The target was a DUF1330 domain-containing protein from Streptomyces sp. WAC05374, or possibly one domain of it. The site lay where a helix meets neighboring strands, combining nonpolar patches with charged and polar side chains.

Target sequence: MVVTTSLRTSMGETYPSSGVPDDHACSAAYDAWRRPRGGPYGLISDQPSRFMKDLGMSAYVVIDLDVGNPAGFQEYVEAVTPLIEKAGARNLVVDDDCLVLEGDWRPAALVIHEFAGKEAALAFWDAPEYQPLKALRRKHSTVRVVVAEPR

The starting binder was a 66-residue minibinder with two helices: QSERERSARYFRFAYRLYRRYSRRFRRILKRNDGRSRRSRRRARRIFFAWFRAFFELSNLIRRLRQ

Backbone model:
């Protein structure tokens, strides 16, 4: 029943392991031949493949999130998830207990989403469907958000 | 007899668990009155337990829909 290798997340310990399919579609080395350079519109890369993400074309939306009203924010999370998925993004981190190693920045929670580039992150951020949800988020939380690219 | 069939059954199972999990957590969060610092901290901890699980399931669904 349970598909294991790429699905063994923090939830994996509650699911029995089974024979693992060889779905290395996320392999970073698979599609080095693809070379979209992001012309004026980036339209060749408007279907970002999983291989483009694997080749370091990612961007990370880093969110310092302070949830004021958890029940209201839960509604936001459920509503925004289809839009995040449509944008090709995935969550990498949700940590409400960050270990502070130095300095006076103390995130209430840290959330990181990966997008297929800053353009994809901005397209999501500016999407008309997101604007009412952005307002809902602001009613129930305070955030500081940046987008960063890996080198 | 295919990995596709196995994945589809896992997907449906995971989705049912996610919906039950979300409803139970929403009920717990609504019962929390938020009037004390302890009560608000508890509500946030419960919410982030749900939030983390929700995104893991969402990531799984995204991978399975390719």
């Amino acid at each position: 029943m349970v598909v294991t290798t790429s699905l063994r997340t923090s939830m994996g310990e509650t699911y029995p392991s089974s024979g693992v399919p060889d779905d290395h579609a996320c392999s970073a080395a698979y599609d080095a031949w693809r070379r979209p350079r992001g012309g004026p519109y980036g339209l060749i890369s408007d279907q970002p493949s999983r291989f483009m993400k694997d080749l370091g074309m990612s961007a990370y939306v880093v969110i310092d999130l302070d949830v004021g009203n958890p029940a209201g924010f839960q509604e936001y999370v459920e509503a925004v998830t289809p839009l995040i998925e449509k944008a090709g993004a995935r969550n990498l981190v949700v940590d409400d207990d960050c270990l502070v190693l130095e300095g006076d920045w103390r995130p209430a929670a840290l959330v990181i989403h990966e997008f297929a580039g800053k353009e994809a992150a901005l397209a999501f951020w500016d999407a008309p469907e997101y604007q009412p949800l952005k307002a809902l988020r602001r009613k129930h939380s305070t955030v500081r958000v940046v987008v960063a690219e890996p080198r | 007899q295919s990995e596709r069939e196995r994945s589809a059954r896992y997907f449906r199972f995971a989705y049912r668990l996610y919906r039950r999990y979300s409803r139970r957590f929403r009920r717990i969060l609504k019962r929390n009155d938020g009037r004390s610092r302890r009560s608000r901290r508890r509500a946030r901890r419960i919410f982030f337990a749900w939030f983390r699980a929700f995104f893991e399931l969402s990531n799984l669904i995204r991978r399975l829909r390719q």

Its second helix supplied most of the interface, laying aromatic side chains along the target's helix from Pro70 to Thr81 and against strand residues such as Val67 and Val94. All structures were generated by modelling, and all effects on binding were predicted by scoring them rather than measured. Every mutation was made in the binder, and each variant was compared with the best design so far.

## Variant 1: positions 18, 44, 59 and 66

Tyr18His, Arg44Tyr, Asn59Leu and Gln66Glu were made together. Arg44 and Asn59 had hydrogen-bonded to the target backbone at Val67 and Asn91, respectively; Gln66 had grazed target Arg50, and Tyr18 had no steady partner. The predicted effect was neutral, and the starting design stayed. The variant could not be placed reliably on the target, leaving the tie unexplained.

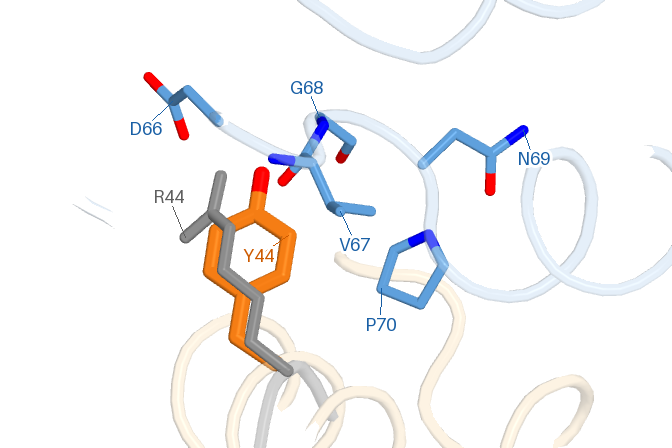
Arg44Tyr near target Val67 and Pro70, with the old side chain in gray, the new one in orange and target residues in blue. Each close-up shows one of several predicted models, with close polar atoms joined by dashes; only those that persist from model to model count as bonds in the text.

## Variant 2: positions 44, 45, 47 and 63

This variant combined Arg44Phe, Arg45Gly, Phe47Asp and Arg63Gln. Phe47 had rested against target Val67, Pro70, Phe73 and Gln74, and Arg44 had bonded to the Val67 backbone; the other two arginines lacked stable contacts. It ranked worse. No dependable binding geometry emerged, but a carboxylate on that largely nonpolar patch was a plausible liability, as was a flexible glycine within a helix.

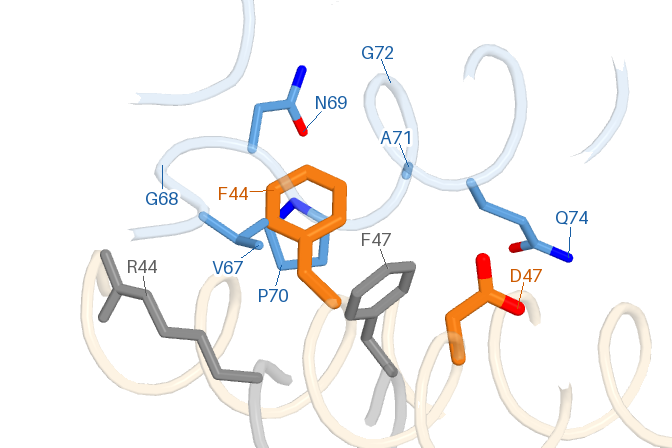
Phe47Asp and Arg44Phe beside target Val67, Pro70 and Gln74.

## Variant 3: positions 18 and 45

Tyr18His and Arg45Val replaced two residues with no lasting hold on the target. The ranking was essentially unchanged, and neither was kept. The binder shifted, bringing its His18 and Ala14 against target Trp33, while Val45 found no partner. These added contacts apparently offered no net advantage.

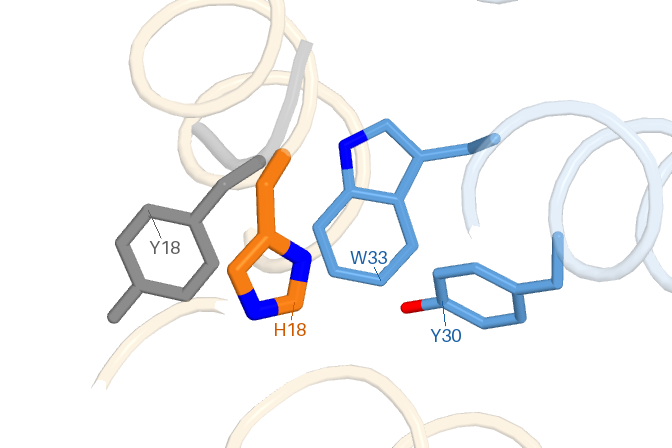
Tyr18His with target Tyr30 and Trp33.

## Variant 4: position 62

Arg62Ile changed a residue that had leaned on target Arg90, close to the positive charges of both Arg90 and Lys53. The variant was superior by the score and became the best design so far. Ile62 packed against target Glu85, Gly88 and Arg90. As the binder moved, its Phe11 reached target Trp33 and its Ser58 reached Glu85, although its Phe48 left Leu65. Isoleucine probably relieved electrostatic repulsion while still covering the nonpolar portions of those target residues.

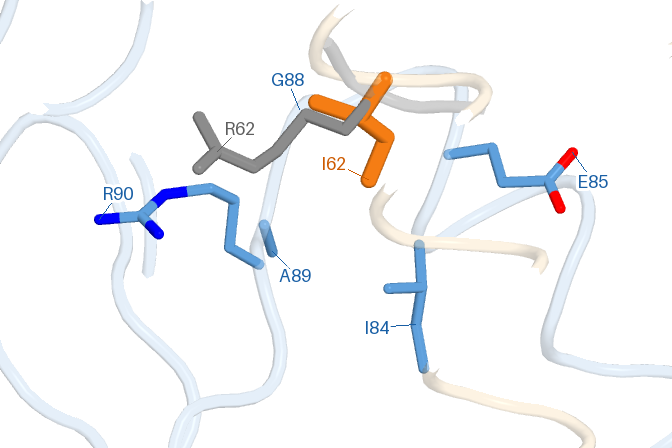
Arg62Ile among target Glu85, Gly88 and Arg90.

## Variant 5: position 59

Asn59Leu was next made alone. The asparagine had lain against target Arg90 and Asn91 and hydrogen-bonded to the latter's backbone. The predicted effect was negative, and the new arrangement was uncertain. Leucine is similar in size but has no side-chain hydrogen-bonding group, so loss of that bond was a likely cost, although the same mutation had been part of the tie in variant 1.

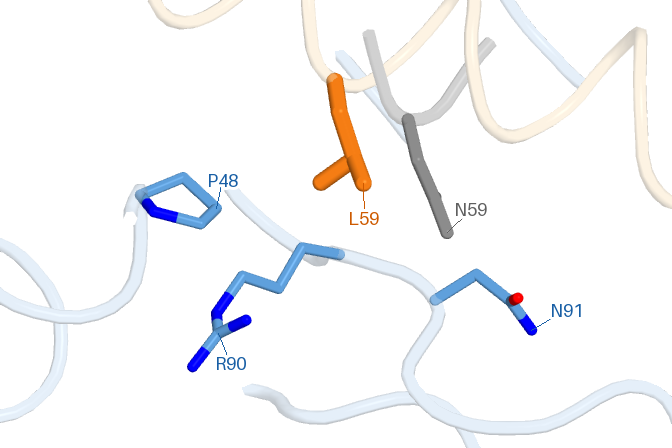
Asn59Leu next to target Arg90 and Asn91.

## Variant 6: positions 23 and 51

Arg23Asp accompanied Phe51Gln. Arg23 had only brushed target Glu78, whereas Phe51 had sat among target Phe73, Val77 and Val94. This pair ranked far worse. Without a trustworthy model of the complex the cause remained open, but burying a polar amide in that hydrophobic pocket would be expected to be costly.

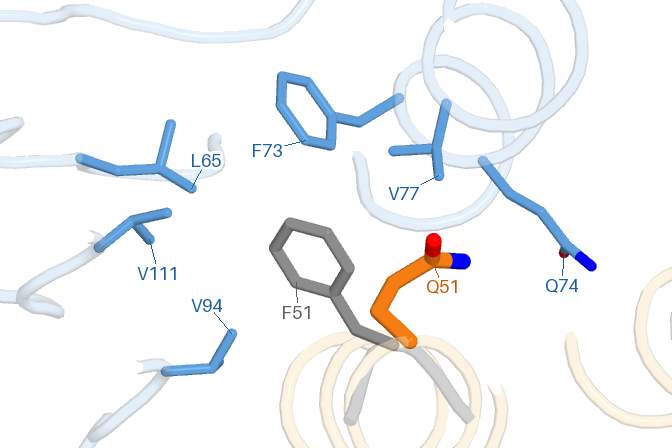
Phe51Gln facing target Phe73, Val77 and Val94.

## Variant 7: positions 4 and 18

Arg4Tyr and Tyr18Phe altered two residues of the first helix, neither in steady contact with the target. The result was inferior by the score. Its placement was unresolved, and the earlier contacts offered no explanation.

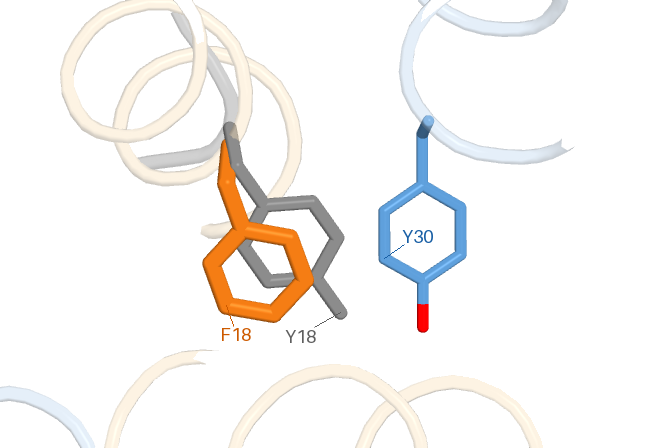
Tyr18Phe shown with target Tyr30.

## Variant 8: positions 14 and 47

Ala14Ile was paired with Phe47Asn. Ala14 had no consistent partner, while Phe47 had covered target Pro70, Phe73 and Gln74. The predicted effect was strongly negative, and no reliable pose was found. Asparagine is uncharged, so the result suggested that losing the large nonpolar ring could be damaging even without adding a charge, though Ile14 may have contributed.

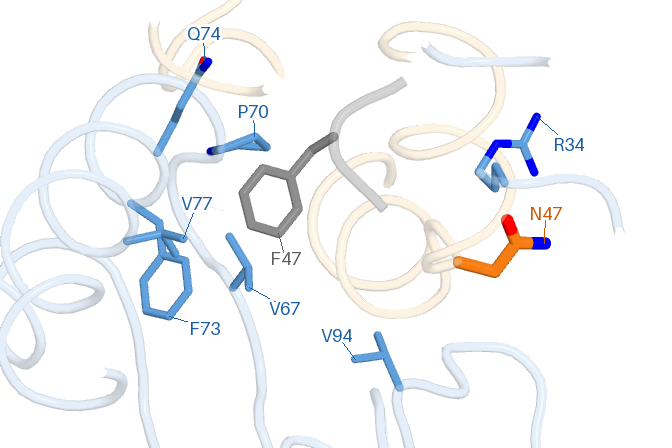
Phe47Asn near target Pro70, Phe73 and Gln74.

## Variant 9: positions 59 and 64

Asn59Gln lengthened the side chain that had touched target Arg90 and bonded to the Asn91 backbone, and Leu64Phe enlarged one with no regular contact. The variant ranked worse. Gln59 still met target Arg90 but lost the bond, and Phe64 merely skimmed target Leu43. In the shifted pose, binder Ile62 also left target Gly88 and Arg90. An amide on a longer arm may have been unable to reproduce asparagine's geometry.

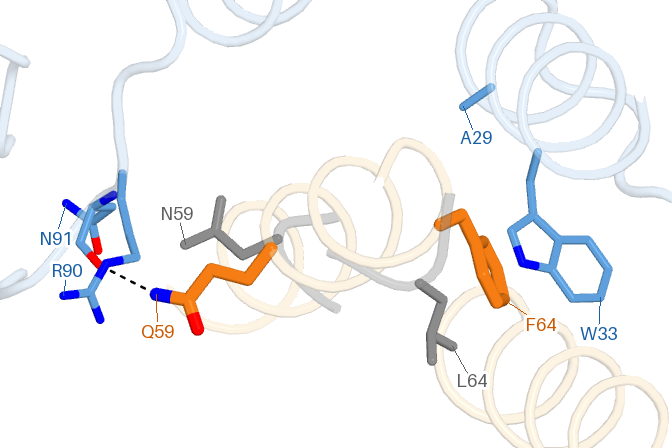
Asn59Gln and Leu64Phe with target Trp33, Arg90 and Asn91.

## Variant 10: positions 26, 52, 55 and 59

Arg26Phe, Arg52Lys, Phe55Ala and Asn59Trp all affected interface residues. Arg26 had contacted target Gln74 and formed a salt bridge with Glu75; Arg52 had bonded to the target's Val94 backbone and paired with Asp96. Phe55 had packed against target Ile84, Asn91 and His113, and Asn59 had held the Asn91 backbone.

The combination was inferior by the score. Phe26 kept contact with target Gln74 but could form no salt bridge. Lys52 retained the pairing with target Asp96 without the backbone bond, Ala55 scarcely reached the target, and Trp59 met only target Arg90. The binder also shifted. Lost packing and lost polar bonds could both have contributed, and no one mutation could be blamed.

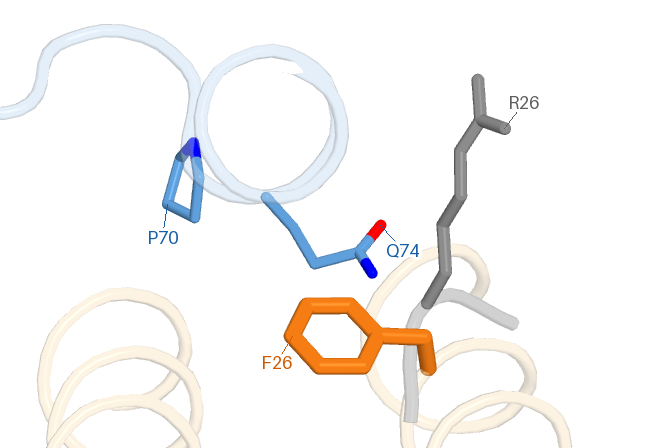
Arg26Phe alongside target Pro70 and Gln74.

## Variant 11: positions 23 and 51

Arg23Glu and Phe51Met revisited the arginine that brushed target Glu78 and the ring lodged among target Phe73, Val77 and Val94. The predicted effect was positive, and both mutations were carried forward. Glu23 had no steady partner and Met51 packed on target Phe73, while a shift brought binder Phe55 onto target Val94. The contrast with variant 6, which also had an acidic residue at 23, suggested that the pocket accepted a flexible nonpolar chain much more readily than an amide. Neither mutation was tested alone, however.

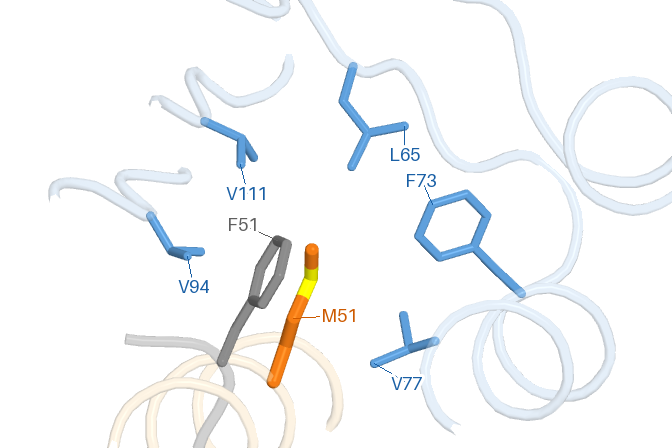
Phe51Met among target Phe73, Val77 and Val94.

## Variant 12: position 47

Phe47Glu alone replaced the ring lying on target Val67, Pro70, Phe73 and Gln74. It ranked far worse, with no well-defined pose. This isolated a position already implicated by the aspartate and asparagine variants. All three substitutions removed a broad hydrophobic surface, which this patch of the target appeared to require.

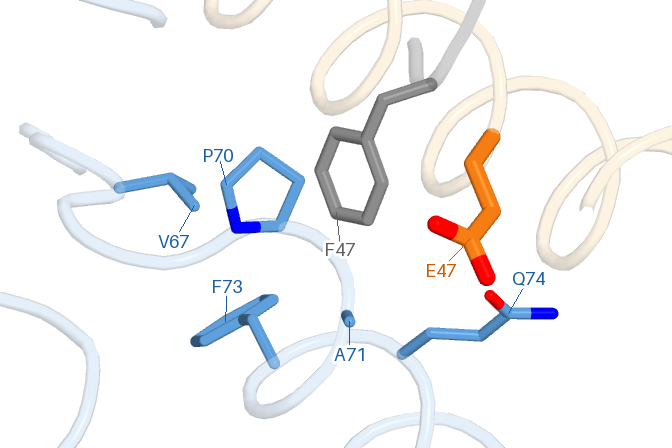
Phe47Glu beside target Val67, Pro70, Phe73 and Gln74.

## Variant 13: positions 48 and 56

Phe48Leu came with Glu56His. Phe48 had spanned target Val94, Asp96 and Ala109, and Glu56 had just touched target Trp33. The predicted effect was negative. Leu48 retained target Asp96 and Ala109 but not Val94, and His56 made no stable contact. Although binder Met51 gained target Val77 and Val94 as the pose changed, the smaller leucine may have covered its own patch less completely.

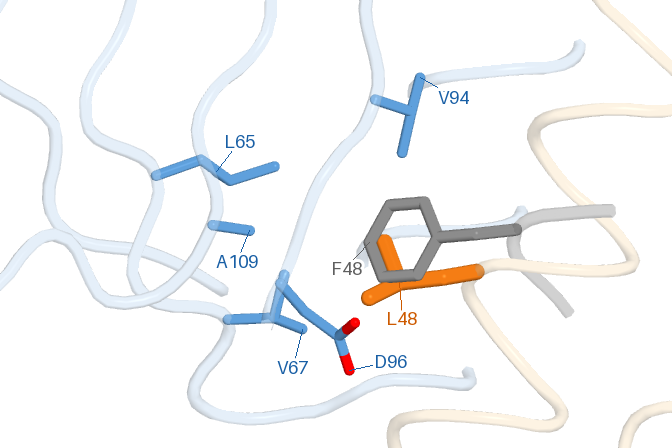
Phe48Leu near target Val94, Asp96 and Ala109.

## Variant 14: position 51

Met51Tyr put an aromatic ring in place of the methionine touching target Phe73. The variant was inferior by the score. Tyr51 packed on target Val77 and Val94 instead, and the binder moved. Its Phe48 gained target Leu65 and Val67, but its Arg52 lost the bond to the Val94 backbone and its Asn59 left Arg90. A rigid ring with a polar hydroxyl probably suited this nonpolar pocket less well than pliable methionine.

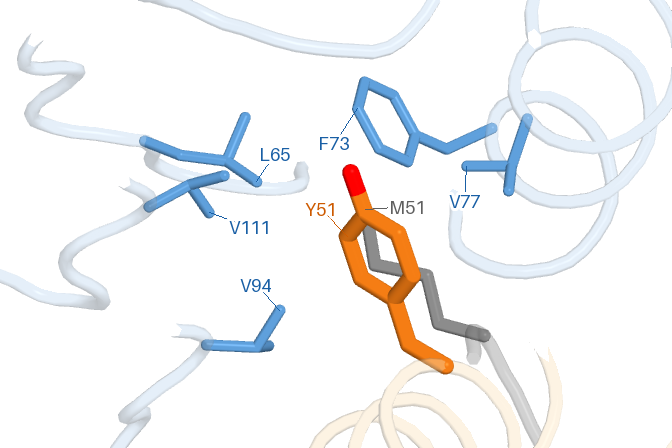
Met51Tyr facing target Phe73, Val77 and Val94.

## Variant 15: positions 48 and 55

Phe48Tyr and Phe55Pro changed two interface rings. The former had contacted target Val94, Asp96 and Ala109, the latter target Val77, Asn91, Val94 and His113. By the score the variant was far inferior, and its position on the target was uncertain. Proline probably disturbed the helix as well as removing packing, but its effect could not be separated from that of the added hydroxyl at 48.

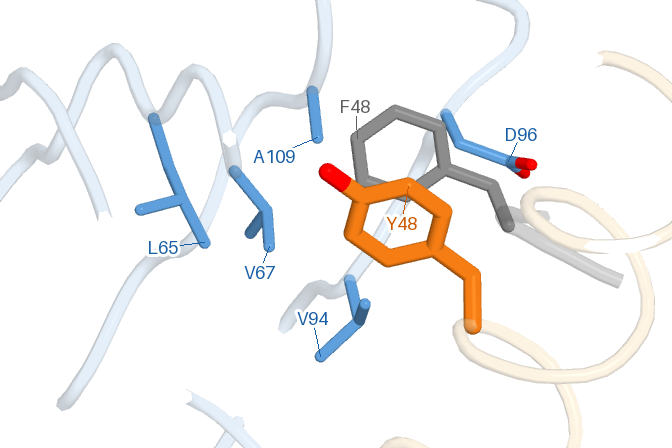
Phe48Tyr with target Val94, Asp96 and Ala109.

## Variant 16: positions 17, 18, 19 and 54

Leu17Arg, Tyr18Leu, Arg19Glu and Phe54Asn were introduced together. Leu17 had touched target Pro21 and Tyr18 target Thr9, while Arg19 had no steady partner. Phe54 had lain across target Val77, Glu78 and Thr81.

The variant ranked far better, and all four mutations were retained. Glu19 hydrogen-bonded to target Thr5 and Ser17, and Asn54 to target Thr81; Arg17 and Leu18 made no lasting contacts. In the new pose, binder Arg12, Phe25 and Met51 gained target Cys26, Pro70 and Val94, respectively, while binder Ser22 and Arg26 lost their polar links to target Glu78. Pairing polar side chains with the target's hydroxyl groups may have helped, as may the repositioning, but the credit belonged to the set.

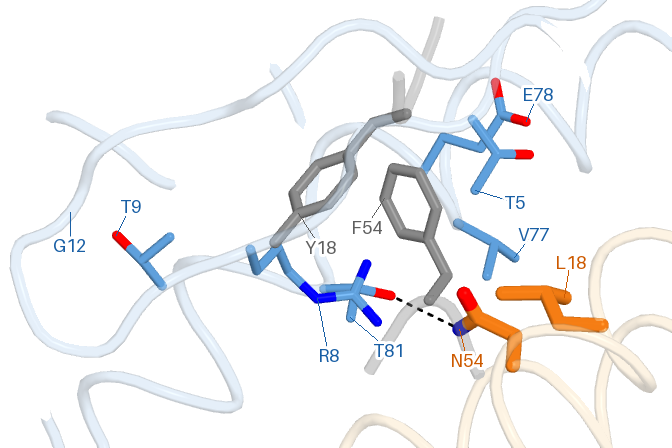
Phe54Asn and Tyr18Leu with target Thr9, Val77, Glu78 and Thr81.

## Variant 17: positions 19 and 64

Glu19Lys reversed the charge of the residue bonded to target Thr5 and Ser17, and Leu64Met replaced one resting on target Tyr30 and Arg34. The predicted effect was negative. The binder shifted, leaving Lys19 without a stable partner and Met64 against target Trp33. Lysine cannot accept hydrogen bonds as glutamate does, a possible cause, although the altered packing at 64 could also have mattered.

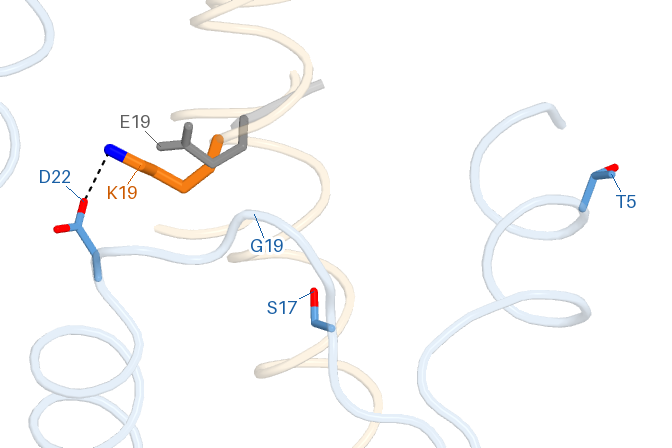
Glu19Lys near target Thr5 and Ser17.

## Variant 18: positions 10 and 44

Tyr10Asp was combined with Arg44Phe. Tyr10 had no regular contact, whereas Arg44 by then bonded to the target backbone at Asp96 and Ala108 and formed a salt bridge with Asp96. The variant was superior by the score, and both mutations were kept. Phe44 packed against target Val67 and Pro70, while Asp10 remained without a partner. Binder Tyr15 gained target Cys26, and binder Asn59 lost packing against target Asn91.

Extending the hydrophobic cover beside binder Phe47 plausibly outweighed the lost polar bonds, though Asp10 may have contributed. Arg44Phe had also appeared in variant 2, where the simultaneous loss of Phe47 could have masked any benefit.

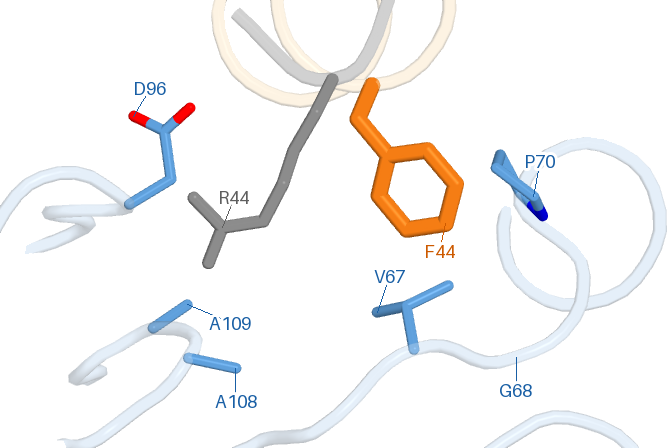
Arg44Phe beside target Val67, Pro70 and Asp96.

## The resulting design

Variant 18 was the best design overall. It ranked far better than the start, and its interface was predicted with confidence. It carried Tyr10Asp, Leu17Arg, Tyr18Leu, Arg19Glu, Arg23Glu, Arg44Phe, Phe51Met, Phe54Asn and Arg62Ile.

Final sequence: QSERERSARDFRFAYRRLERYSERFRRILKRNDGRSRRSRRRAFRIFFAWMRANFELSNLIIRLRQ

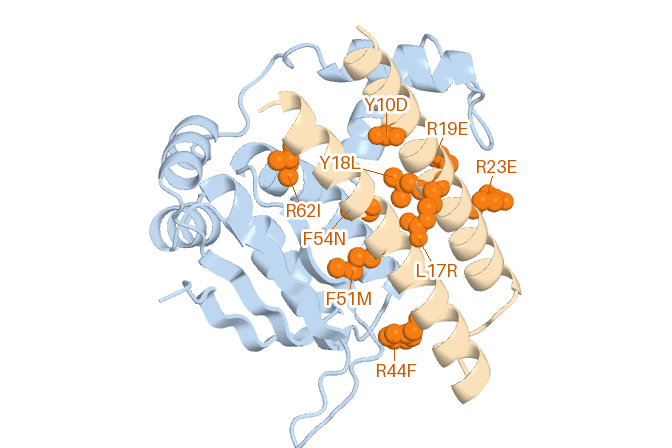
The whole final complex, with the target in pale blue, the binder in pale orange and the side chains that differ from the start as orange spheres.

## What the predictions favored

The predictions favored a hydrophobic face on the binder's second helix. Its best-supported member was Phe47, over target Pro70, Phe73 and Gln74. Around it, binder Phe44 covered target Val67 and Pro70, Phe48 covered the strands near Leu65 and Ala109, Trp50 lay along Gln74 to Glu78, and Phe55 reached Ile84 and His113. Flexible, nonpolar methionine suited binder position 51, among target Phe73, Val77 and Val94, and uncharged isoleucine suited position 62, beside target Arg90.

Polar residues were favored where they had well-placed partners: binder Arg52 with target Asp96 and the Val94 backbone, Asn54 with Thr81, Ser58 with Glu85, and Asn59 with the Asn91 backbone. The first helix added contacts through binder Phe11 on target Tyr30 and Trp33, and binder Tyr15 and Glu19 on target Pro21, although the individual worth of these contacts was untested.

The predictions argued most clearly against a polar replacement for binder Phe47, tyrosine at 51, leucine at 59 and arginine at 62 near the target's positive charges. Evidence from combined mutations also discouraged glutamine at 51, smaller side chains at 48 and 55, longer ones at 59, and proline within the interface helix.